# Nanobody design against a bacterial oxidoreductase dimerisation domain

The target is a bacterial pyridine nucleotide-disulphide oxidoreductase dimerisation domain-containing protein.

Target sequence: MAYTGLNEVEARRAGFHPVSGFVTVQSRATAYPGASPIHIRLVADRPTGRLLGAQMVGKEGAVGRTNVVAACLHRPTPLEELALMDLCYAPPFSPSWDPLHIAAQECLKKF

Starting nanobody binder, numbered sequentially: DVQLQASGGGSVQAGGSLRLSCVASQNILDDYIMGWYRQVPGSQRERVALIYNNVLFYAGSVEGRFTISRDNAKNSIYLQMNNLKPEDSAVYYCRASRSSTYWGQGTQVTVSS

Backbone model:
């Protein structure tokens, strides 16, 4: 398990009003050998839309994607920026089907 | 200061379509997260659709029915709303967001059953 920032319990204790998005997706395109499930939970603050934390599990790519969230948490970052990526370190080379991008958009749908 | 001018609202029967337009006063579409929000009286504004470069977002309630698009040459974004339902009735607002957030005036959409 890789994690950064706050989970829901920690967020409530810190005075936030957390909302979580949770997805299970493949770590790479399913046509490629070595794709495996990655489970991503993102935690955001409902009133402000701020990204608060992440917890991830998978054989491939969980640590690297957790580090993207960790970089975003060095300052208050709206979840919508991660969902659209260019402001937090978006992939510059292709349309995004990145598991982290999917997780951010699913979380954004909840508020 | 960025000015946003929204238009295209109106009345339509359920199942109908409308197209909203939003023109920005400056060439900002590559630098701002652009989008549409809507508000029913007594409620908070809710996110409908966002666009930044080639990345799109839709609220679950409108996915598959609404399409956001942009035209950089006209400094404009659009919301094509198909298969409209009474619950889509609201004031629709155009928004541009970066370090600051700018809102247009609303345009009323009314869907009758």

All structures here, and all verdicts on whether binding rises, falls or holds, are computed rather than measured.

## Mutant 1

Problem: The binder receives Y52F and F57Y in CDR2 and S97T in CDR3. Y52 rests on target L84 and D86, F57 lies against target Q105, L108 and K109, and S97 grazes target E80. How does the mutant fare?

Solution: It comes out far behind in the prediction, with no reliable binding pose. The chemical changes are small, and none can be singled out. The starting sequence remains the working design.

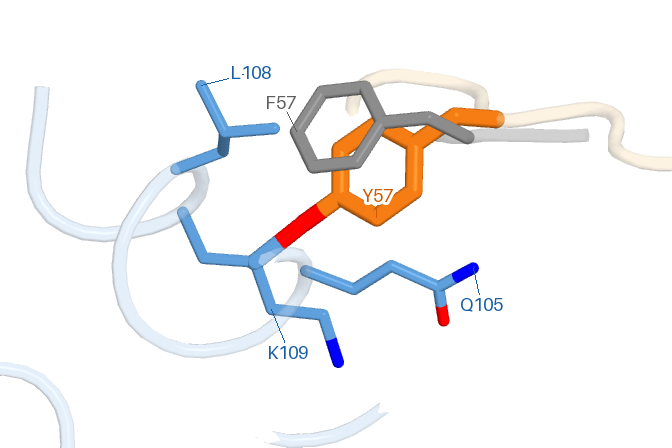
F57Y beside target Q105, L108 and K109, with the old side chain gray, the new one orange and target residues blue. Each close-up shows one of several predicted models, with close polar atoms joined by dashes; the text goes by what most predictions agree on, which may be fewer bonds.

## Mutant 2

Problem: In CDR2, L50, Y52 and V55 all contact L84 on a target helix, and Y52 also meets target D86. What follows from L50F, Y52F and V55E?

Solution: The mutant ranks much lower, its placement is uncertain, and it is dropped. Extra bulk or a charge beside the target's leucine could disturb hydrophobic packing.

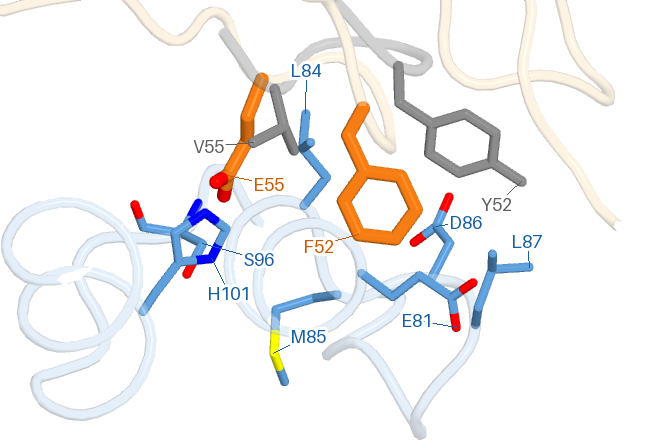
Y52F and V55E near target L84, D86 and H101, overlaid on the earlier pose.

## Mutant 3

Problem: Y52 touches target L84 and D86, N53 hydrogen-bonds to that aspartate, and S97 brushes target E80. Do Y52K, N53M and S97R help?

Solution: They rank far below the working design and give no dependable pose. Adding positive charges near acidic target residues is not enough in this combination.

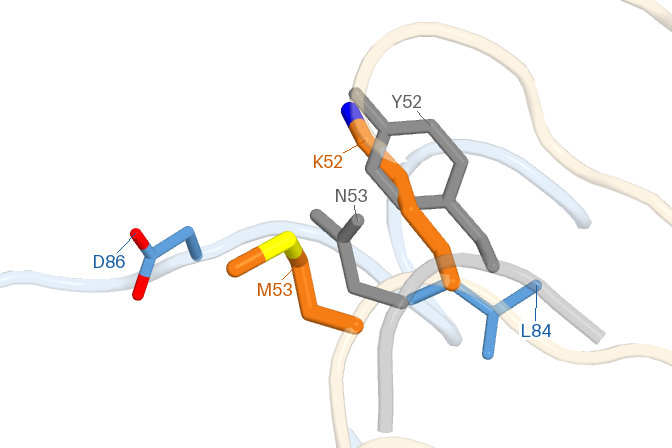
Y52K and N53M with target L84 and D86.

## Mutant 4

Problem: N53D, V55I and Y58N alter CDR2. The old residues respectively hydrogen-bond to target D86, rest on target L84 and skim target K109. Where does this mutant rank?

Solution: It ranks much lower, without a convincing complex, and is set aside. Repulsion between binder D53 and target D86 is plausible, but the other replacements may matter too.

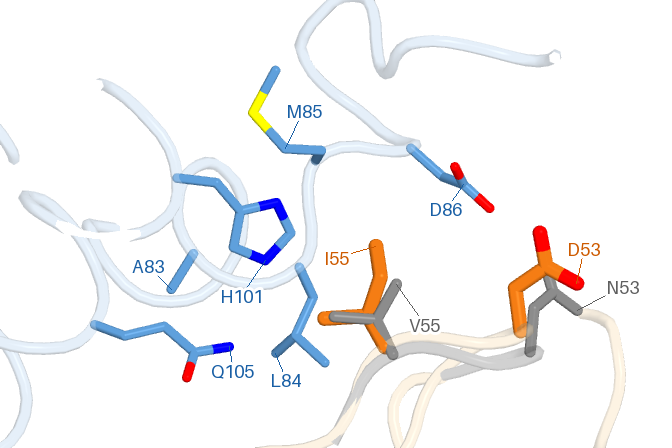
V55I and N53D near target L84, D86 and H101, overlaid on the earlier pose.

## Mutant 5

Problem: L50Y, F57Y and R98Y introduce tyrosines. L50 contacts target L84, F57 covers target Q105, L108 and K109, and R98 in CDR3 just reaches target E81. What is the effect?

Solution: The prediction puts the mutant far behind and cannot place it securely, so the working design stays. F57Y recurs from mutant 1, which makes it a suspect without isolating it.

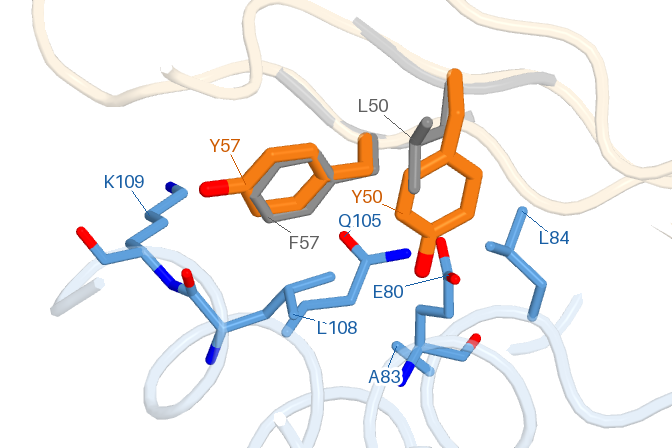
L50Y and F57Y near target E80, L84, Q105, L108 and K109, overlaid on the earlier pose.

## Mutant 6

Problem: I33 in CDR1 nestles against the target helix at E80, E81 and L84. What happens when I33V alone removes a methylene group?

Solution: The mutant ranks far lower, with no trustworthy pose, and I33 is retained. Valine is also branched and hydrophobic, so isoleucine's extra reach probably matters for filling the space against this helix.

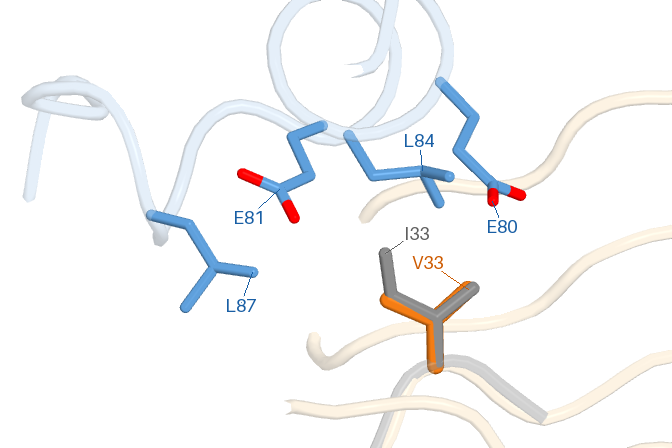
I33V with target E80, E81 and L84, overlaid on the earlier pose.

## Mutant 7

Problem: N53 hydrogen-bonds to target D86, V55 touches target L84, and R95 in CDR3 forms a salt bridge with target E80. How do N53Y, V55I and R95K compare?

Solution: Together they come out well behind in the prediction and are discarded. No binding arrangement is clear, and any of the replacements could be responsible.

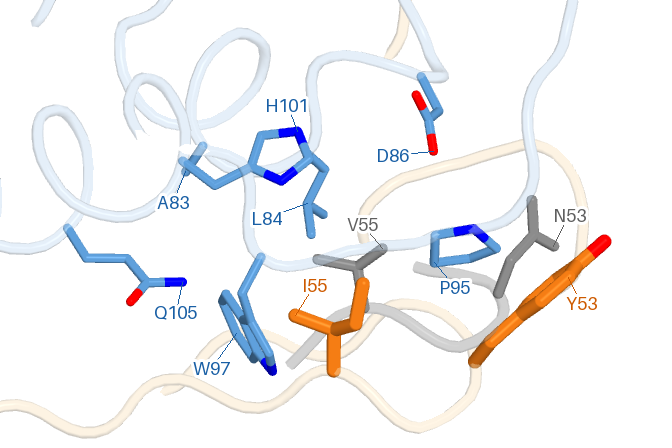
V55I and N53Y near target L84, D86, W97 and H101.

## Mutant 8

Problem: The replacements are F57H, R95Y and R98Y. F57 lies on target Q105, L108 and K109, R95 pairs with target E80, and R98 grazes target E81. Does the ranking move?

Solution: The mutant ranks much lower and lacks a credible pose, leaving the working design unchanged. Tyrosine cannot form the salt bridge, and histidine is more polar than phenylalanine, so either loss could contribute.

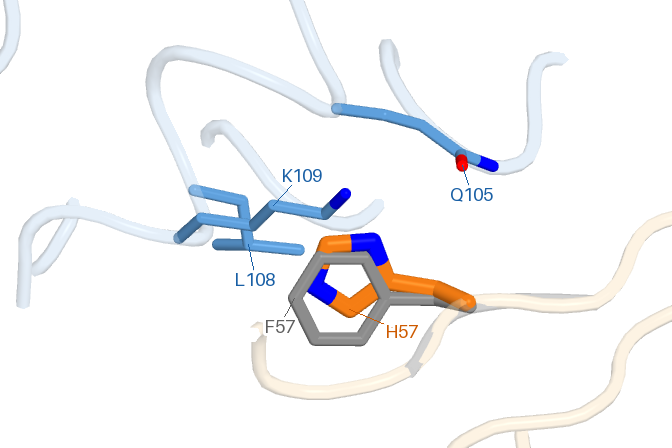
F57H with target Q105, L108 and K109, overlaid on the earlier pose.

## Mutant 9

Problem: I51 lightly touches target L84, F57 sits against target Q105, L108 and K109, and Y58 skims that lysine. What do I51L, F57L and Y58I do to this CDR2 surface?

Solution: The mutant falls far behind in the prediction, with its position unresolved, and is not kept. F57 has the broadest contact of these residues, so losing its flat ring is a possible cause.

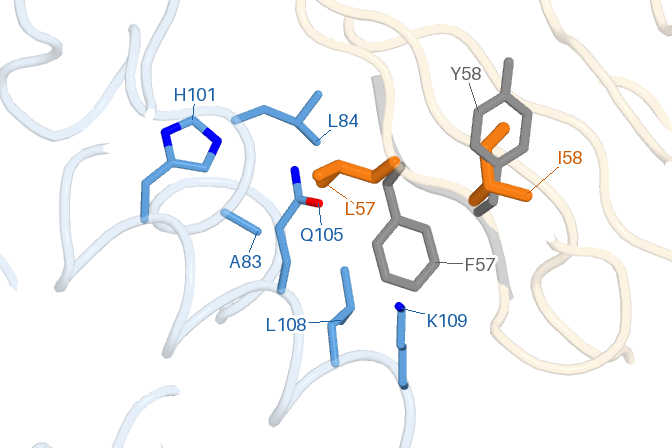
F57L and Y58I near target Q105, L108 and K109, overlaid on the earlier pose.

## Mutant 10

Problem: N53 hydrogen-bonds to D86 in a target loop. How does N53K, which offers that aspartate an opposite charge, fare alone?

Solution: It ranks far lower, and N53 stays. No reliable pose emerges to explain why. A nearby opposite charge does not guarantee that a long, flexible lysine will fit.

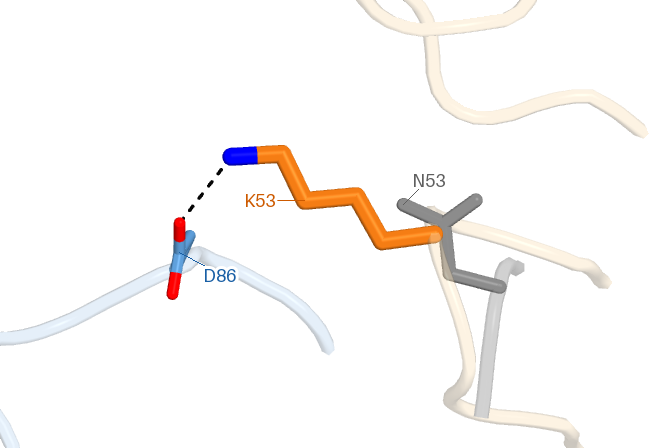
N53K with target D86.

## Mutant 11

Problem: Y52 contacts target L84 and D86, R95 makes a salt bridge with target E80, and R98 brushes target E81. What results from Y52E, R95K and R98L?

Solution: The mutant comes out far behind in the prediction, has no settled pose and is dropped. It makes the binder more negative opposite an acidic patch, which may contribute.

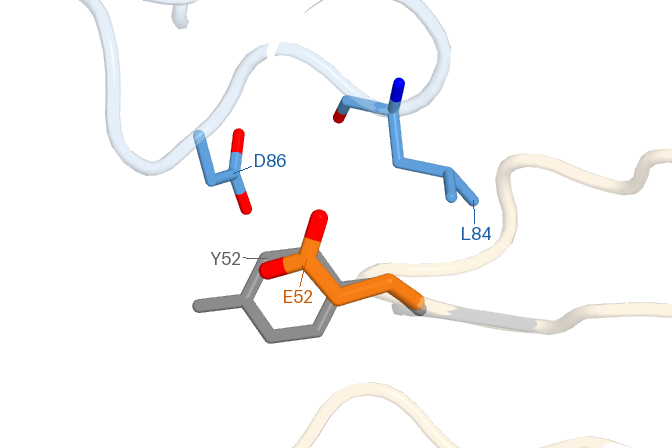
Y52E with target L84 and D86, overlaid on the earlier pose.

## Mutant 12

Problem: R95L alone puts a hydrophobic side chain in place of the arginine paired with target E80. How does it rank?

Solution: It ranks much lower, with no dependable complex, so R95 stays. Leucine offers neither charge nor side-chain hydrogen bonds, suggesting that the arginine's pairing helps anchor the binder.

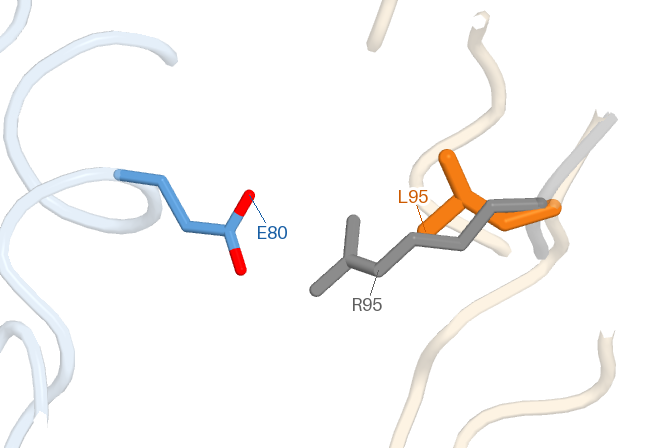
R95L with target E80, overlaid on the earlier pose.

## Mutant 13

Problem: F57Y now appears alone, adding a hydroxyl to the ring that lies along target Q105, L108 and K109. What is the outcome?

Solution: The prediction places it far behind, without a secure pose, and F57 is kept. The hydroxyl may crowd the helix or be costly to bury. This replacement could by itself account for mutants 1 and 5.

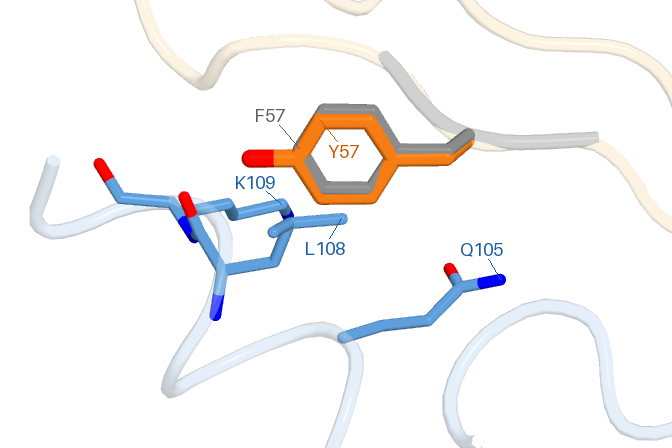
F57Y with target Q105, L108 and K109, overlaid on the earlier pose.

## Mutant 14

Problem: R95K alone preserves the positive charge of the residue that forms a salt bridge with target E80. Can lysine stand in for arginine?

Solution: The mutant ranks far below the working design, cannot be placed reliably and is rejected. Arginine's reach and flat, hydrogen-bonding guanidinium group probably matter as well as its charge. R95K may also explain mutants 7 and 11.

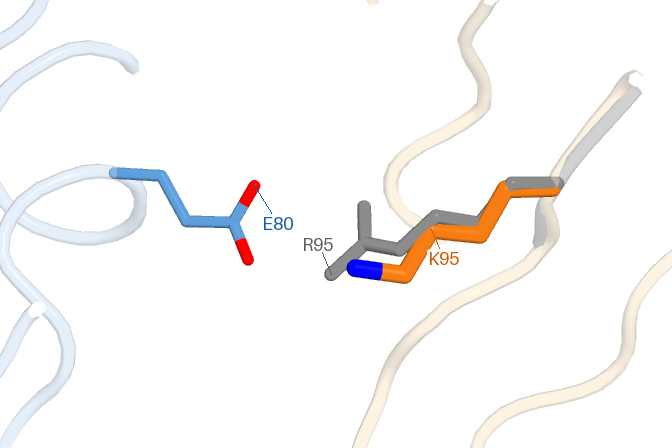
R95K with target E80, overlaid on the earlier pose.

## Mutant 15

Problem: N53H exchanges the amide that hydrogen-bonds to target D86 for an imidazole ring. Where does this single replacement land?

Solution: It comes out ahead in the prediction and becomes the working design. H53 makes no persistent contact with the target, so the contacts do not explain the gain. The hydrogen bond is evidently dispensable, and its loss alone cannot explain mutant 10.

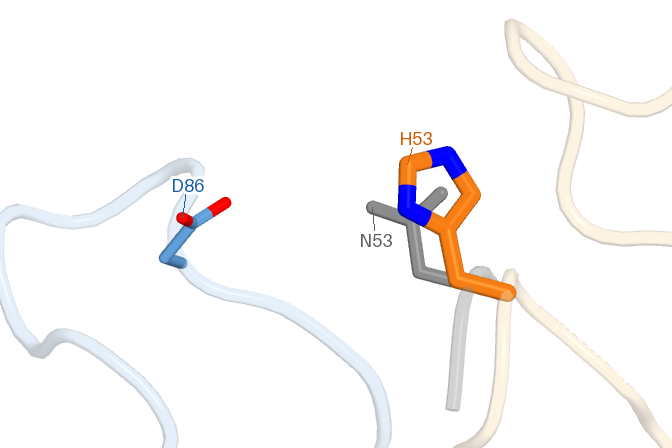
N53H with target D86.

## Mutant 16

Problem: In the new working design, I33 touches target E80, E81, L84 and M85. I51 grazes target L84, and F57 still covers target Q105, L108 and K109. How do I33F, I51V and F57M fare?

Solution: They rank much lower, give no convincing pose and are not carried forward. Positions 33 and 57 have each proved sensitive to small changes, so a poor fit at either is plausible.

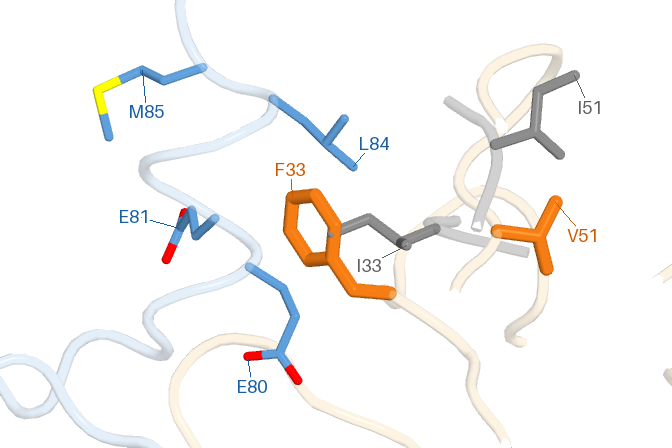
I33F and I51V near target E80, E81, L84 and M85.

## Mutant 17

Problem: Y52R, V55Y and L56F reshape CDR2. Y52 currently rests on target L84 and M85, V55 touches target L84, and the L56 backbone hydrogen-bonds to target Q105. What does the combination do?

Solution: It ranks higher, and all three replacements join N53H in the working design. R52 stays against target L84, forms a salt bridge with target E81, and hydrogen-bonds to the backbone of both. Y55 keeps the L84 contact and extends to target W97 and H101. F56 also meets W97 while retaining the backbone bond to Q105.

Elsewhere, framework R47 trades its hydrogen bonds to the target backbone at L108 and F111 for a salt bridge with target E80. Binder L50 gains contact with E80, while I33 leaves target M85. Better charge pairing and wider aromatic packing probably contribute, but this mutant cannot divide the credit.

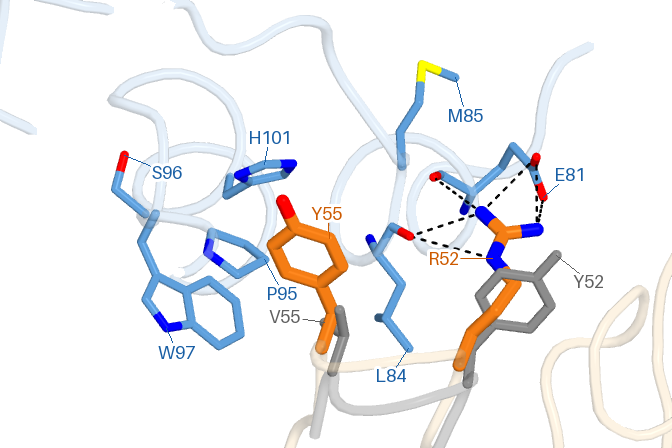
V55Y and Y52R with target E81, L84, W97 and H101.

## Mutant 18

Problem: R52 pairs with target E81, hydrogen-bonds to the target backbone at E81 and L84, and leans on L84. What does R52K do?

Solution: It comes out behind in the prediction, so R52 stays. K52 still touches L84 but makes neither the salt bridge nor the hydrogen bonds. Arginine's branched tip likely engages side chain and backbone together in a way lysine's amine cannot.

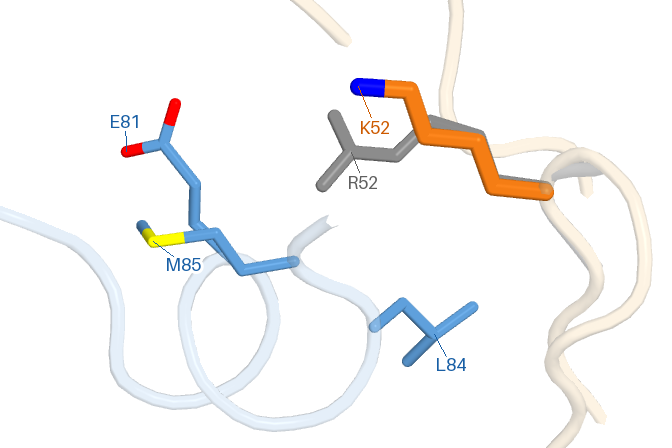
R52K with target E81, L84 and M85.

## The final design

The best design is mutant 17, carrying Y52R, N53H, V55Y and L56F. It ranks far higher than the start, although its predicted interface is only moderately certain.

Final binder sequence: DVQLQASGGGSVQAGGSLRLSCVASQNILDDYIMGWYRQVPGSQRERVALIRHNYFFYAGSVEGRFTISRDNAKNSIYLQMNNLKPEDSAVYYCRASRSSTYWGQGTQVTVSS

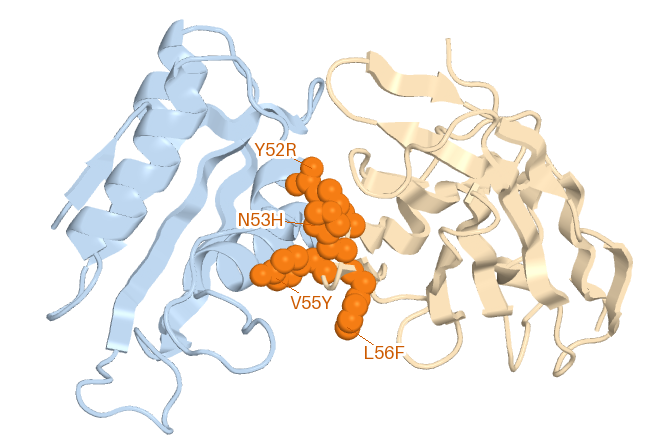
The whole final complex, with the target pale blue, the binder pale orange and side chains that differ from the start as orange spheres.

## What the predictions favor

On the target helix bearing E80, E81 and L84, the predictions favor arginines beside hydrophobic packing. Binder R47 and R95 pair with E80, and R52 engages E81 and the nearby backbone. Binder I33 lies against the glutamates, while L50, R52 and Y55 cover L84.

Around target W97 and H101, the favored binder has aromatic rings at 55 and 56, though these were only tested together with Y52R. Binder N54 touches target P95. On the helix bearing target Q105, L108 and K109, the model favors phenylalanine at 57, accompanied by the backbone bond from 56 to Q105, R47 against L108, and a salt bridge from framework E63 to K109. Histidine is preferred to asparagine or lysine at binder position 53, for reasons the contacts leave open.

The predictions argue against lysine in place of arginine at 52 or 95, leucine at 95, valine at 33 and tyrosine at 57. Matching charge or general chemical class is not enough at these positions, where the exact shape of the side chain appears to count.